Editing a minibinder against a Chromatiaceae Tat pathway signal sequence domain protein

Target sequence, possibly a single domain of the protein: MTQSSRIPSALALVTTLFCAPAQAATPPEGGLEVELNKLEQRADACVTYLVFGNRTAVDLTSLQLELVLFDDQGLIQQRLALEAAPLAAGKTSVKLFEVADTRCEQIGRILVNGIGACSSAEGTLTDCLQRIEPSSRLSTKLFK

Starting binder, 63 residues: MVERLRFDDFEDFLRVYEELIEELGIDDDDILIYIRIYPPSGRIEYYIYILEDGKLEEFESEV

Predicted complex (target, then binder):
């Protein structure tokens, strides 16, 4: 007498898994270094010395920074746009920006509020604000 | 000696900057890019200064 008892085996379809690695690897990308190096008062204008380090592999033909200038009490004093291009890939460049009717001593800090344009010969780049690495050698801070 | 070029248009400024380097072989370290911004209108003037031996002091002596 053979008794075939059907064991209700849990066919646990253990779909184990695994582990496709979540797609890792976005490639590392270089930054856009922007350093406030000097403020120089010239008559009624403030000249800002900006040092740009393009640590990307891409020559930039436009990089329009939208800035907000705050006074030392944190009040917005003005908004302005400046063009940082041309910025060759891998190069450090110094550019001087004279802002008319502006006192350097009234600039408490400078916000990179946005990017008006960012492009190469090959087209528009959409991640440039994320790439901005602001710094300052002064008590006046440059931030985003 | 300092030479100065003035532009009211970015594309004209960029074209001449590239010509100075690529066609005339001027060292980028002898070129100073100076930009005037006129708030609140946002009008912009672009200047290229060609400096003798990269001497920023020659630029700073101009008023």
């Amino acid at each position: 007498m053979t008794q075939s008892s059907r064991i209700p085996s849990a066919l646990a379809l253990v779909t184990t898994l695994f582990c496709a690695p979540a797609q890792a690897a976005t490639p590392p990308e270089g930054g856009l270094e922007v350093e406030l190096n000097k403020l120089e008062q010239r008559a009624d204008a403030c000249v800002t010395y900006l040092v740009f380090g393009n640590r990307t592999a891409v020559d930039l033909t436009s990089l329009q920074l939208e800035l907000v200038l705050f006074d030392d009490q944190g009040l917005i004093q003005q908004r302005l746009a400046l063009e940082a291009a041309p910025l060759a890939a891998g190069k450090t460049s110094v550019k001087l920006f004279e802002v008319a009717d502006t006192r350097c001593e009234q600039i408490g800090r400078i916000l990179v509020n946005g990017i008006g344009a960012c492009s190469s010969a090959e087209g528009t780049l959409t991640d440039c604000l994320q790439r901005i690495e602001p710094s300052s050698r002064l008590s006046t801070k440059l931030f985003k | 000696m300092v030479e100065r070029l003035r532009f009211d248009d970015f594309e004209d400024f960029l074209r001449v900057y590239e010509e100075l380097i690529e066609e005339l072989g001027i060292d980028d370290d002898d070129i100073l890019i100076y930009i005037r911004i006129y708030p609140p209108s946002g009008r912009i003037e672009y200047y290229i200064y060609i400096l003798e031996d990269g001497k920023l002091e020659e630029f700073e002596s101009e008023v």

The site consists mainly of target β-strands and their adjoining loops. The binder's second strand pairs with the target, with backbone hydrogen bonds from binder I33, I35 and I37 to target L96, E98 and A100. The binder's first helix rests against target E83 and P86, while its second helix reaches target K38, Y49 and L96. All structures and binding outcomes here come from prediction, not measurement. Each mutant is made from the current lead, initially the starting binder, and compared with it.

Mutant 1. G25->D/I37->V is expected to weaken the complex, and the current lead stays. Binder loop position 25 has no stable target contact in either form, and V37 keeps the strand's backbone hydrogen bonds to target E98 and A100. The contacts therefore do not explain the loss. A smaller strand side chain or a less flexible loop could be responsible.

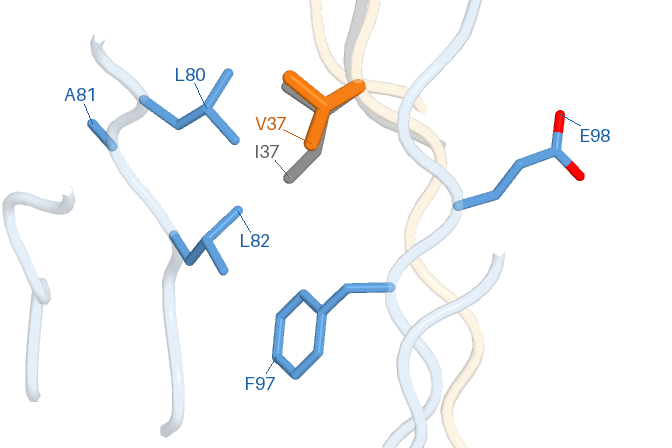
Binder I37->V near target L80, L82, F97 and E98, with the old side chain gray, the new one orange and target residues blue. Each close-up shows one of several predicted models, with close polar atoms joined by dashes; the description keeps to bonds found in a majority of the models.

Mutant 2. The Y34->V/Y38->L/E60->Q mutant is predicted to bind far more weakly than the current lead, and it cannot be placed reliably on the target. In the lead, strand residue Y34 lies against target V47, L96 and E98 and hydrogen-bonds to E98, while binder Y38 covers target A100. Binder E60, on the second helix, forms a salt bridge with target K38 and a hydrogen bond with target Y49. Removing two aromatic rings and a charge probably weakens several anchors at once.

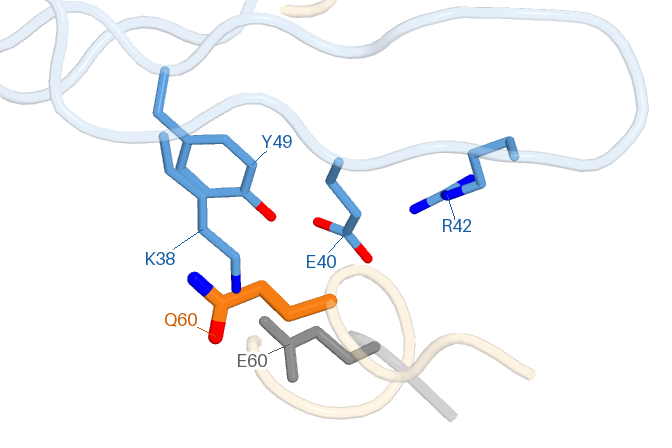
Binder E60->Q near target K38, E40, R42 and Y49.

Mutant 3. Set against the current lead, L14->K/E60->N is predicted to bind far more weakly. On the first helix, K14 trades leucine's packing against target P86 for a hydrogen bond to target S62 and a salt bridge to target E83. Binder N60 loses the links to target K38 and Y49 and only grazes target R42. The binder shifts, separating its F13 from target P86 and its D28 from target K91. New contacts along the first helix apparently do not compensate.

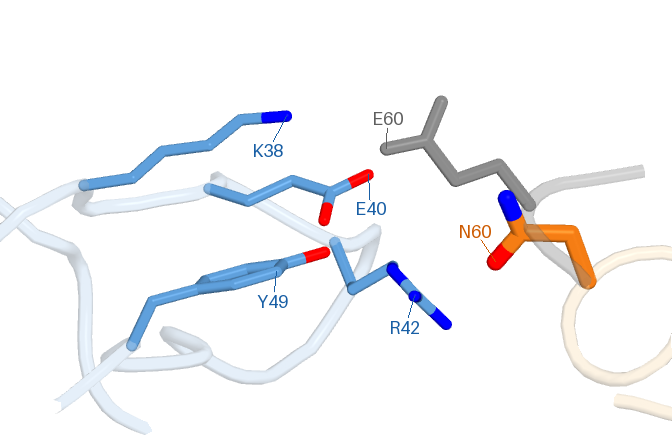
Binder E60->N near target K38, E40, R42 and Y49.

Mutant 4. Here E18->Q/D28->P keeps predicted binding about steady, and neither edit is retained. Binder helix position 18 makes no lasting target contact before or after. In the loop, P28 gives up the salt bridge to target K91 and scarcely reaches that residue, while binder E60 gains packing against target Y49. The loop salt bridge seems dispensable, as ion pairs exposed to water often are.

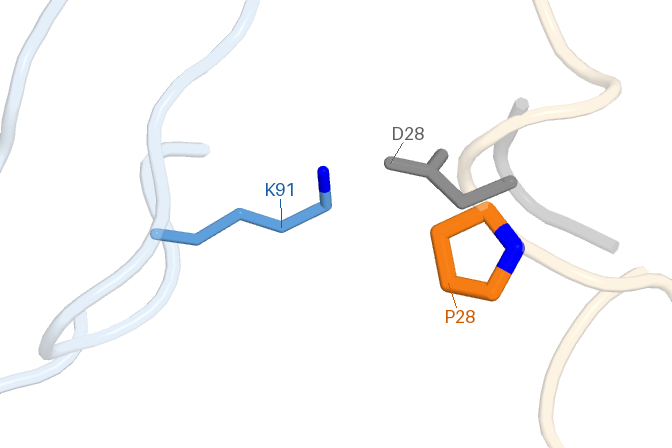
Binder D28->P beside target K91.

Mutant 5. F10->K/Y34->I is computed to be highly unfavorable for binding. On the first helix, K10 still lies against target E83 and adds a salt bridge to it. On the strand, I34 keeps contact with target L96 and E98 but loses target V47 and the hydrogen bond to E98. Binder L32 also leaves target L96. The new ion pairs, including one between binder R36 and target D44, seem a poor exchange for the aromatic side chains, though neither edit can be blamed alone.

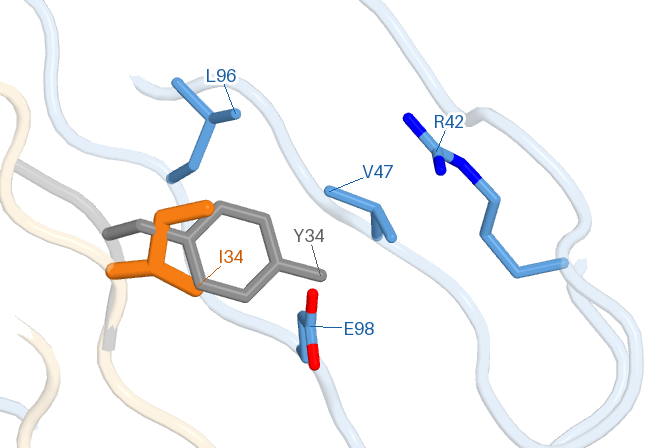
Binder Y34->I among target R42, V47, L96 and E98.

Mutant 6. The binder bearing F10->V/F13->E/L32->D is predicted to hold the target far worse than the current lead, and no dependable bound arrangement emerges. In the lead, helix residues F10 and F13 rest on target E83 and P86 respectively, and strand residue L32 meets target L96. Placing carboxylates against proline and leucine probably costs hydration without supplying a partner charge. The edits may also disturb the binder's own fold.

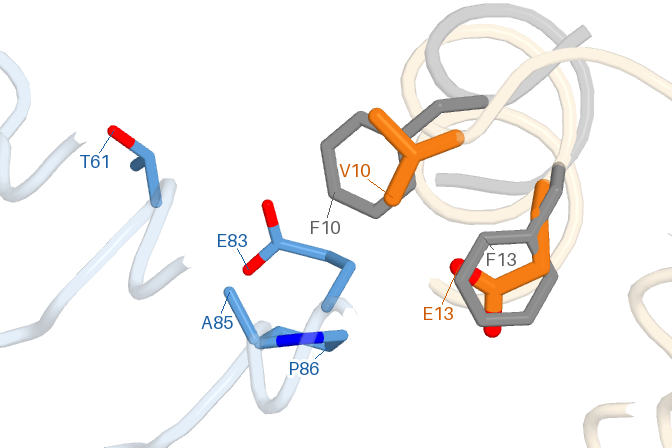
Binder F10->V/F13->E, overlaid on the earlier pose, near target T61, E83, A85 and P86.

Mutant 7. I33->M/I37->D/E60->L is expected to weaken the complex greatly, and its position on the target is uncertain. In the current lead, I33 and I37 make backbone hydrogen bonds at either end of the strand pairing. Aspartate is a poor strand former and may loosen that pairing, while leucine at binder position 60 cannot make the polar links to target K38 and Y49.

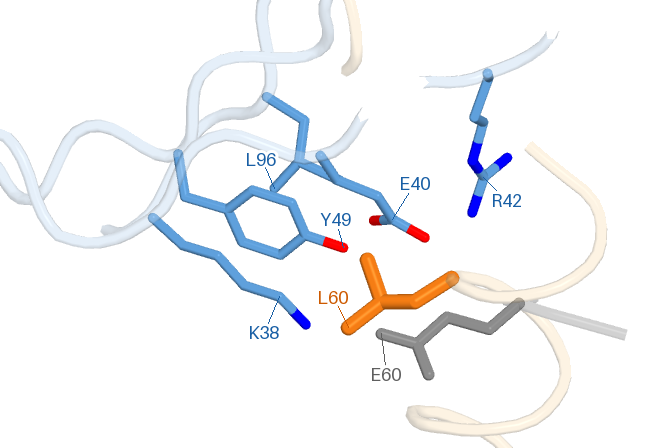
Binder E60->L, overlaid on the earlier pose, near target K38, E40, R42, Y49 and L96.

Mutant 8. The I35->T/R36->K mutant is predicted to bind more strongly than the current lead, and it takes that place. Both edits lie in the middle of the pairing strand. Binder T35, β-branched like isoleucine, preserves the backbone hydrogen bonds to target L96 and E98 and the packing against target F97. Binder K36 still lies against target E98 but lacks arginine's salt bridge to it. These contacts give no clear reason for the gain, and the credit cannot be divided between the edits.

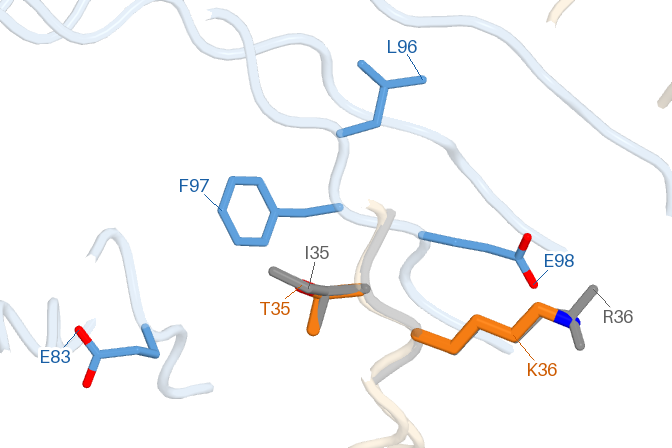
Binder I35->T/R36->K near target E83, L96, F97 and E98.

Mutant 9. Compared with the current lead, I33->P/K36->R/I37->V is modelled as a far weaker binder. Along the strand, P33 keeps contact with target K95 but loses target P86 and the backbone hydrogen bond to target L96. Binder R36 regains the salt bridge to target E98, and V37 exchanges target L82 and F97 for Q78 and V99. The binder moves, with its T35 losing the bond to target L96 and its F13 and L14 leaving target P86. Proline, which has no backbone NH and fits strands poorly, is the likeliest cause, although it is not tested alone.

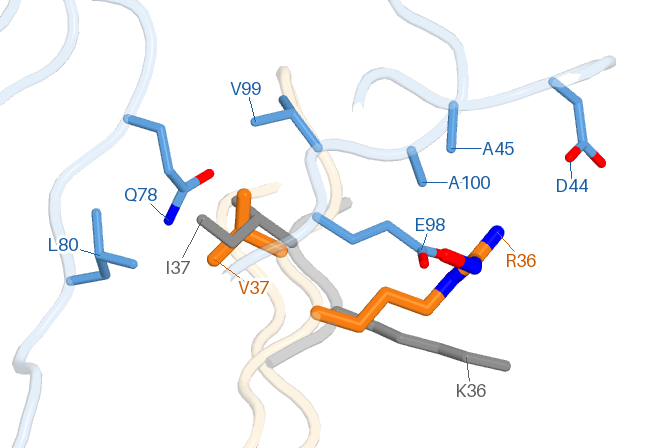
Binder K36->R/I37->V, with the earlier binder overlaid on the new pose, near target D44, Q78, L80, E98 and V99.

Mutant 10. Here F13->M/D28->E/V63->R raises predicted binding, and all three edits join the current lead. On the first helix, M13 lacks phenylalanine's steady contact with target P86, while nearby binder F10 gains target A85. Loop residue E28 touches target K91 without a salt bridge, and binder I33 leaves target K95. The terminal R63 lies against target R42, as valine does, but brings like charges together. The contacts do not readily explain the improvement, though the first helix may sit better.

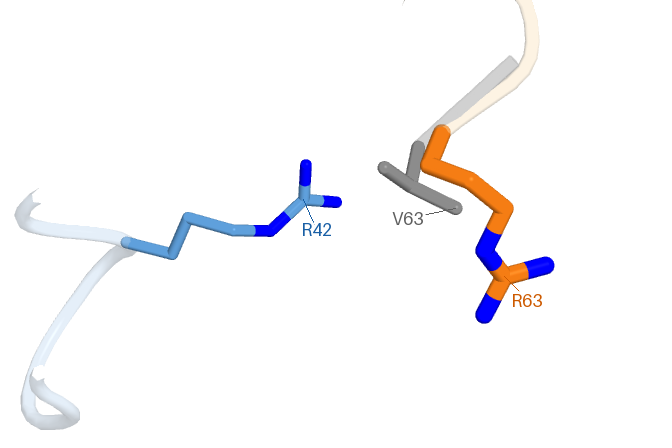
Binder V63->R beside target R42.

Mutant 11. D9->N/I21->V/P40->K is computed to be roughly neutral for binding and is not carried forward. Binder loop position 9 and helix position 21 have no stable target contact in either form. Just past the pairing strand, K40 reaches target D101, which proline does not, and forms a salt bridge. Binder R63 also pairs with target E40. These peripheral ion pairs may only repay the cost of displacing water.

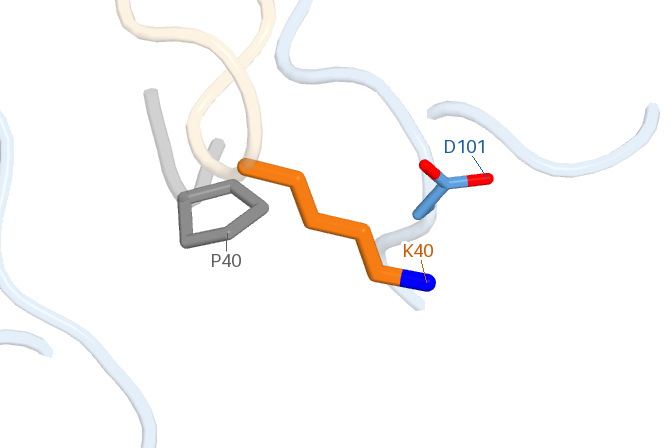
Binder P40->K beside target D101.

Mutant 12. The binder bearing E18->Q/I21->V/P40->K is predicted to hold the target about as well as the current lead, which stays. None of the three original residues steadily contacts the target. On the first helix, Q18 now brushes target T61 and V21 remains unengaged. Binder K40 rests against target D101 without a salt bridge, and binder I33 regains target K95, with no evident benefit.

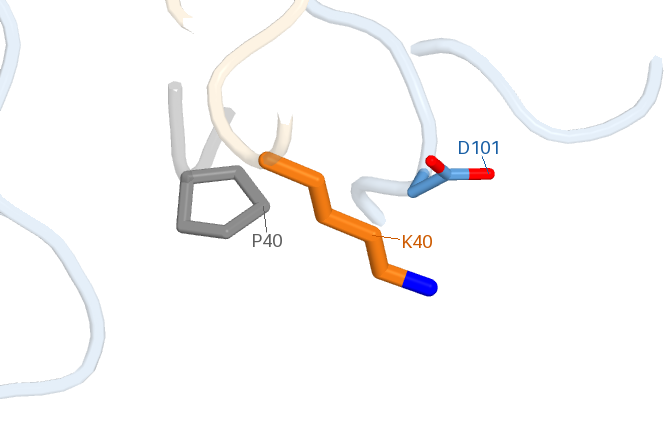
Binder P40->K near target D101.

Mutant 13. V2->I/P40->K is expected to leave the complex essentially unchanged and is not kept. Binder position 2, in the N-terminal loop, stays out of the interface, and K40 only skims target D101. The varying contact across the mutants carrying K40 suggests a mobile side chain that anchors little.

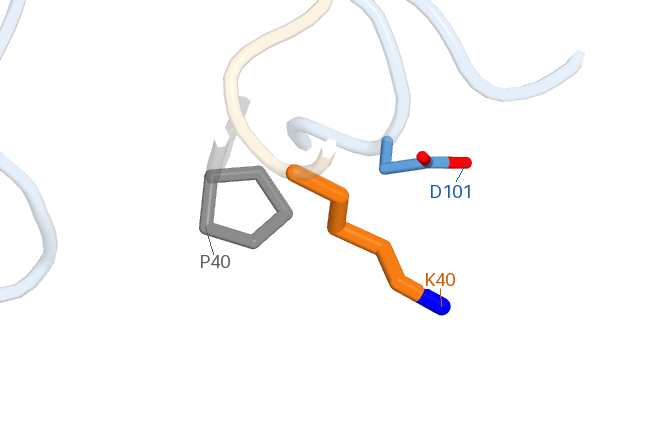
Binder P40->K with target D101.

Mutant 14. The L5->F/E52->P mutant is expected to bind on par with the current lead, which remains in place. Binder position 5 is on the first strand and position 52 is in a loop, and neither engages the target before or after. Proline appears tolerable in this loop, where it interrupts no pairing with the target.

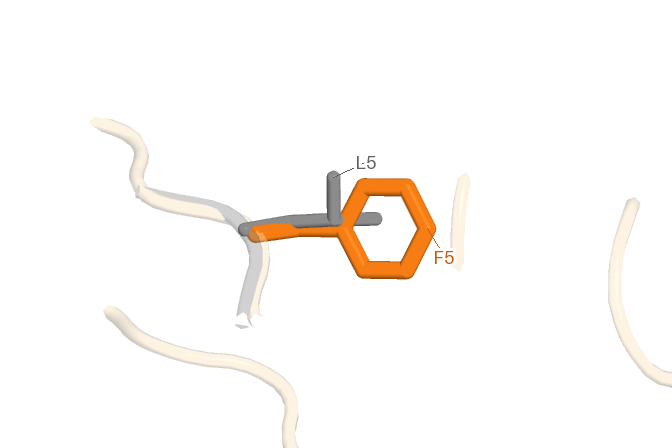
Binder L5->F, with no target residue close enough to draw.

Mutant 15. Relative to the current lead, L20->F/E58->D is predicted to bind about the same and is not adopted. The positions lie on the binder's first and second helices. Neither the old nor the new residues hold a target contact, and the edits preserve hydrophobicity and charge respectively, which probably explains the tolerance.

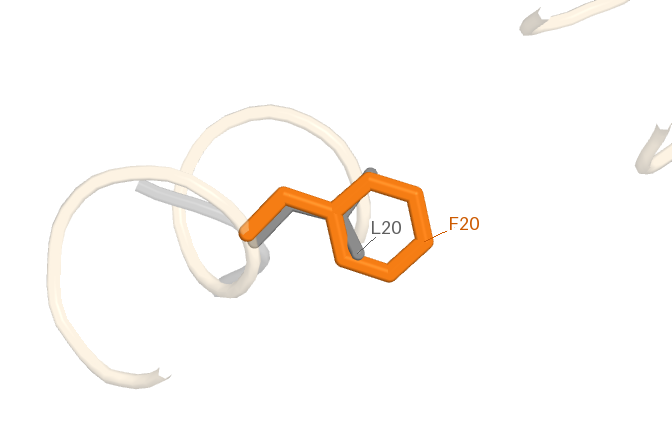
Binder L20->F, with no target residue in drawing range.

Mutant 16. L14->T/P39->W/L56->K is modelled as strongly unfavorable for binding. On the first helix, the smaller T14 hardly reaches target P86. Binder P39 nestles against target Q78, V99 and A100 just past the strand, whereas the bulky W39 meets target Q78 and R79. On the second helix, K56 loses leucine's packing against target Y49, and binder E60 loses its bonds to target K38 and Y49. The drop plausibly reflects damage to several parts of the interface.

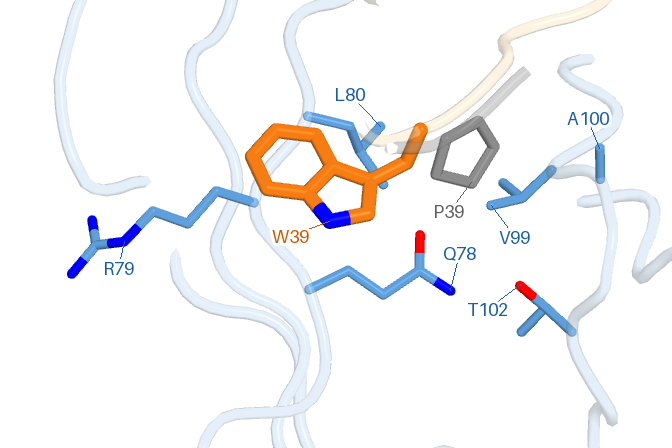
Binder P39->W near target Q78, R79, L80, V99 and A100.

Mutant 17. Here V2->I/Y47->F keeps predicted binding about level, so the current lead stands. Both edits are conservative, and neither the N-terminal position nor position 47 on the binder's third strand makes a stable target contact in either form.

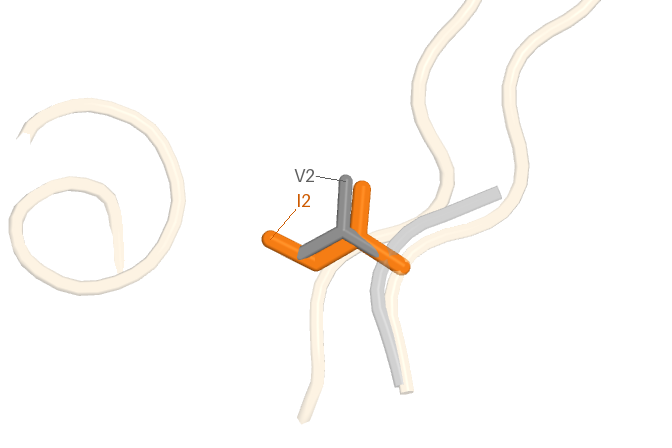
Binder V2->I, with no target residue near enough to show.

The best design overall is mutant 10, which carries F13->M/D28->E/I35->T/R36->K/V63->R. It is predicted to bind far better than the starting binder, and its interface is modelled with confidence.

Final sequence: MVERLRFDDFEDMLRVYEELIEELGIDEDDILIYTKIYPPSGRIEYYIYILEDGKLEEFESER

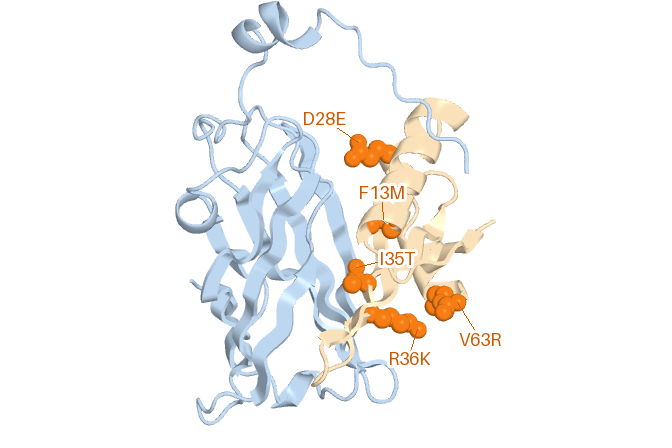
The final complex, with the target pale blue, the binder pale orange and side chains that differ from the start as orange spheres.

The predictions favor a binder whose residues 33 to 37 form a regular strand paired with target L96, E98 and A100. The preferred strand has β-branched I33, T35 and I37, with K36 against target E98 and an aromatic Y34 that spans target V47 and L96 and hydrogen-bonds to E98. Binder Y38 and a compact P39 cover the area around target A100. On one flank, the predictions favor large nonpolar or aromatic side chains at binder positions 10, 14 and 17, over target E83, A85 and P86. On the other, they favor hydrophobic L56 and F59 against target Y49 and L96, and an acidic E60 that reaches target K38 and Y49.

The predictions disfavor proline or aspartate in the pairing strand, charged residues at binder positions 10, 14 and 56, bulk at position 39, and replacement of binder Y34, I37 or E60. Each of these cautions is inferred from combined edits. Salt bridges from binder position 28 to target K91 and from position 40 to target D101 appear optional, and new ion pairs are not expected to make up for lost packing or strand pairing.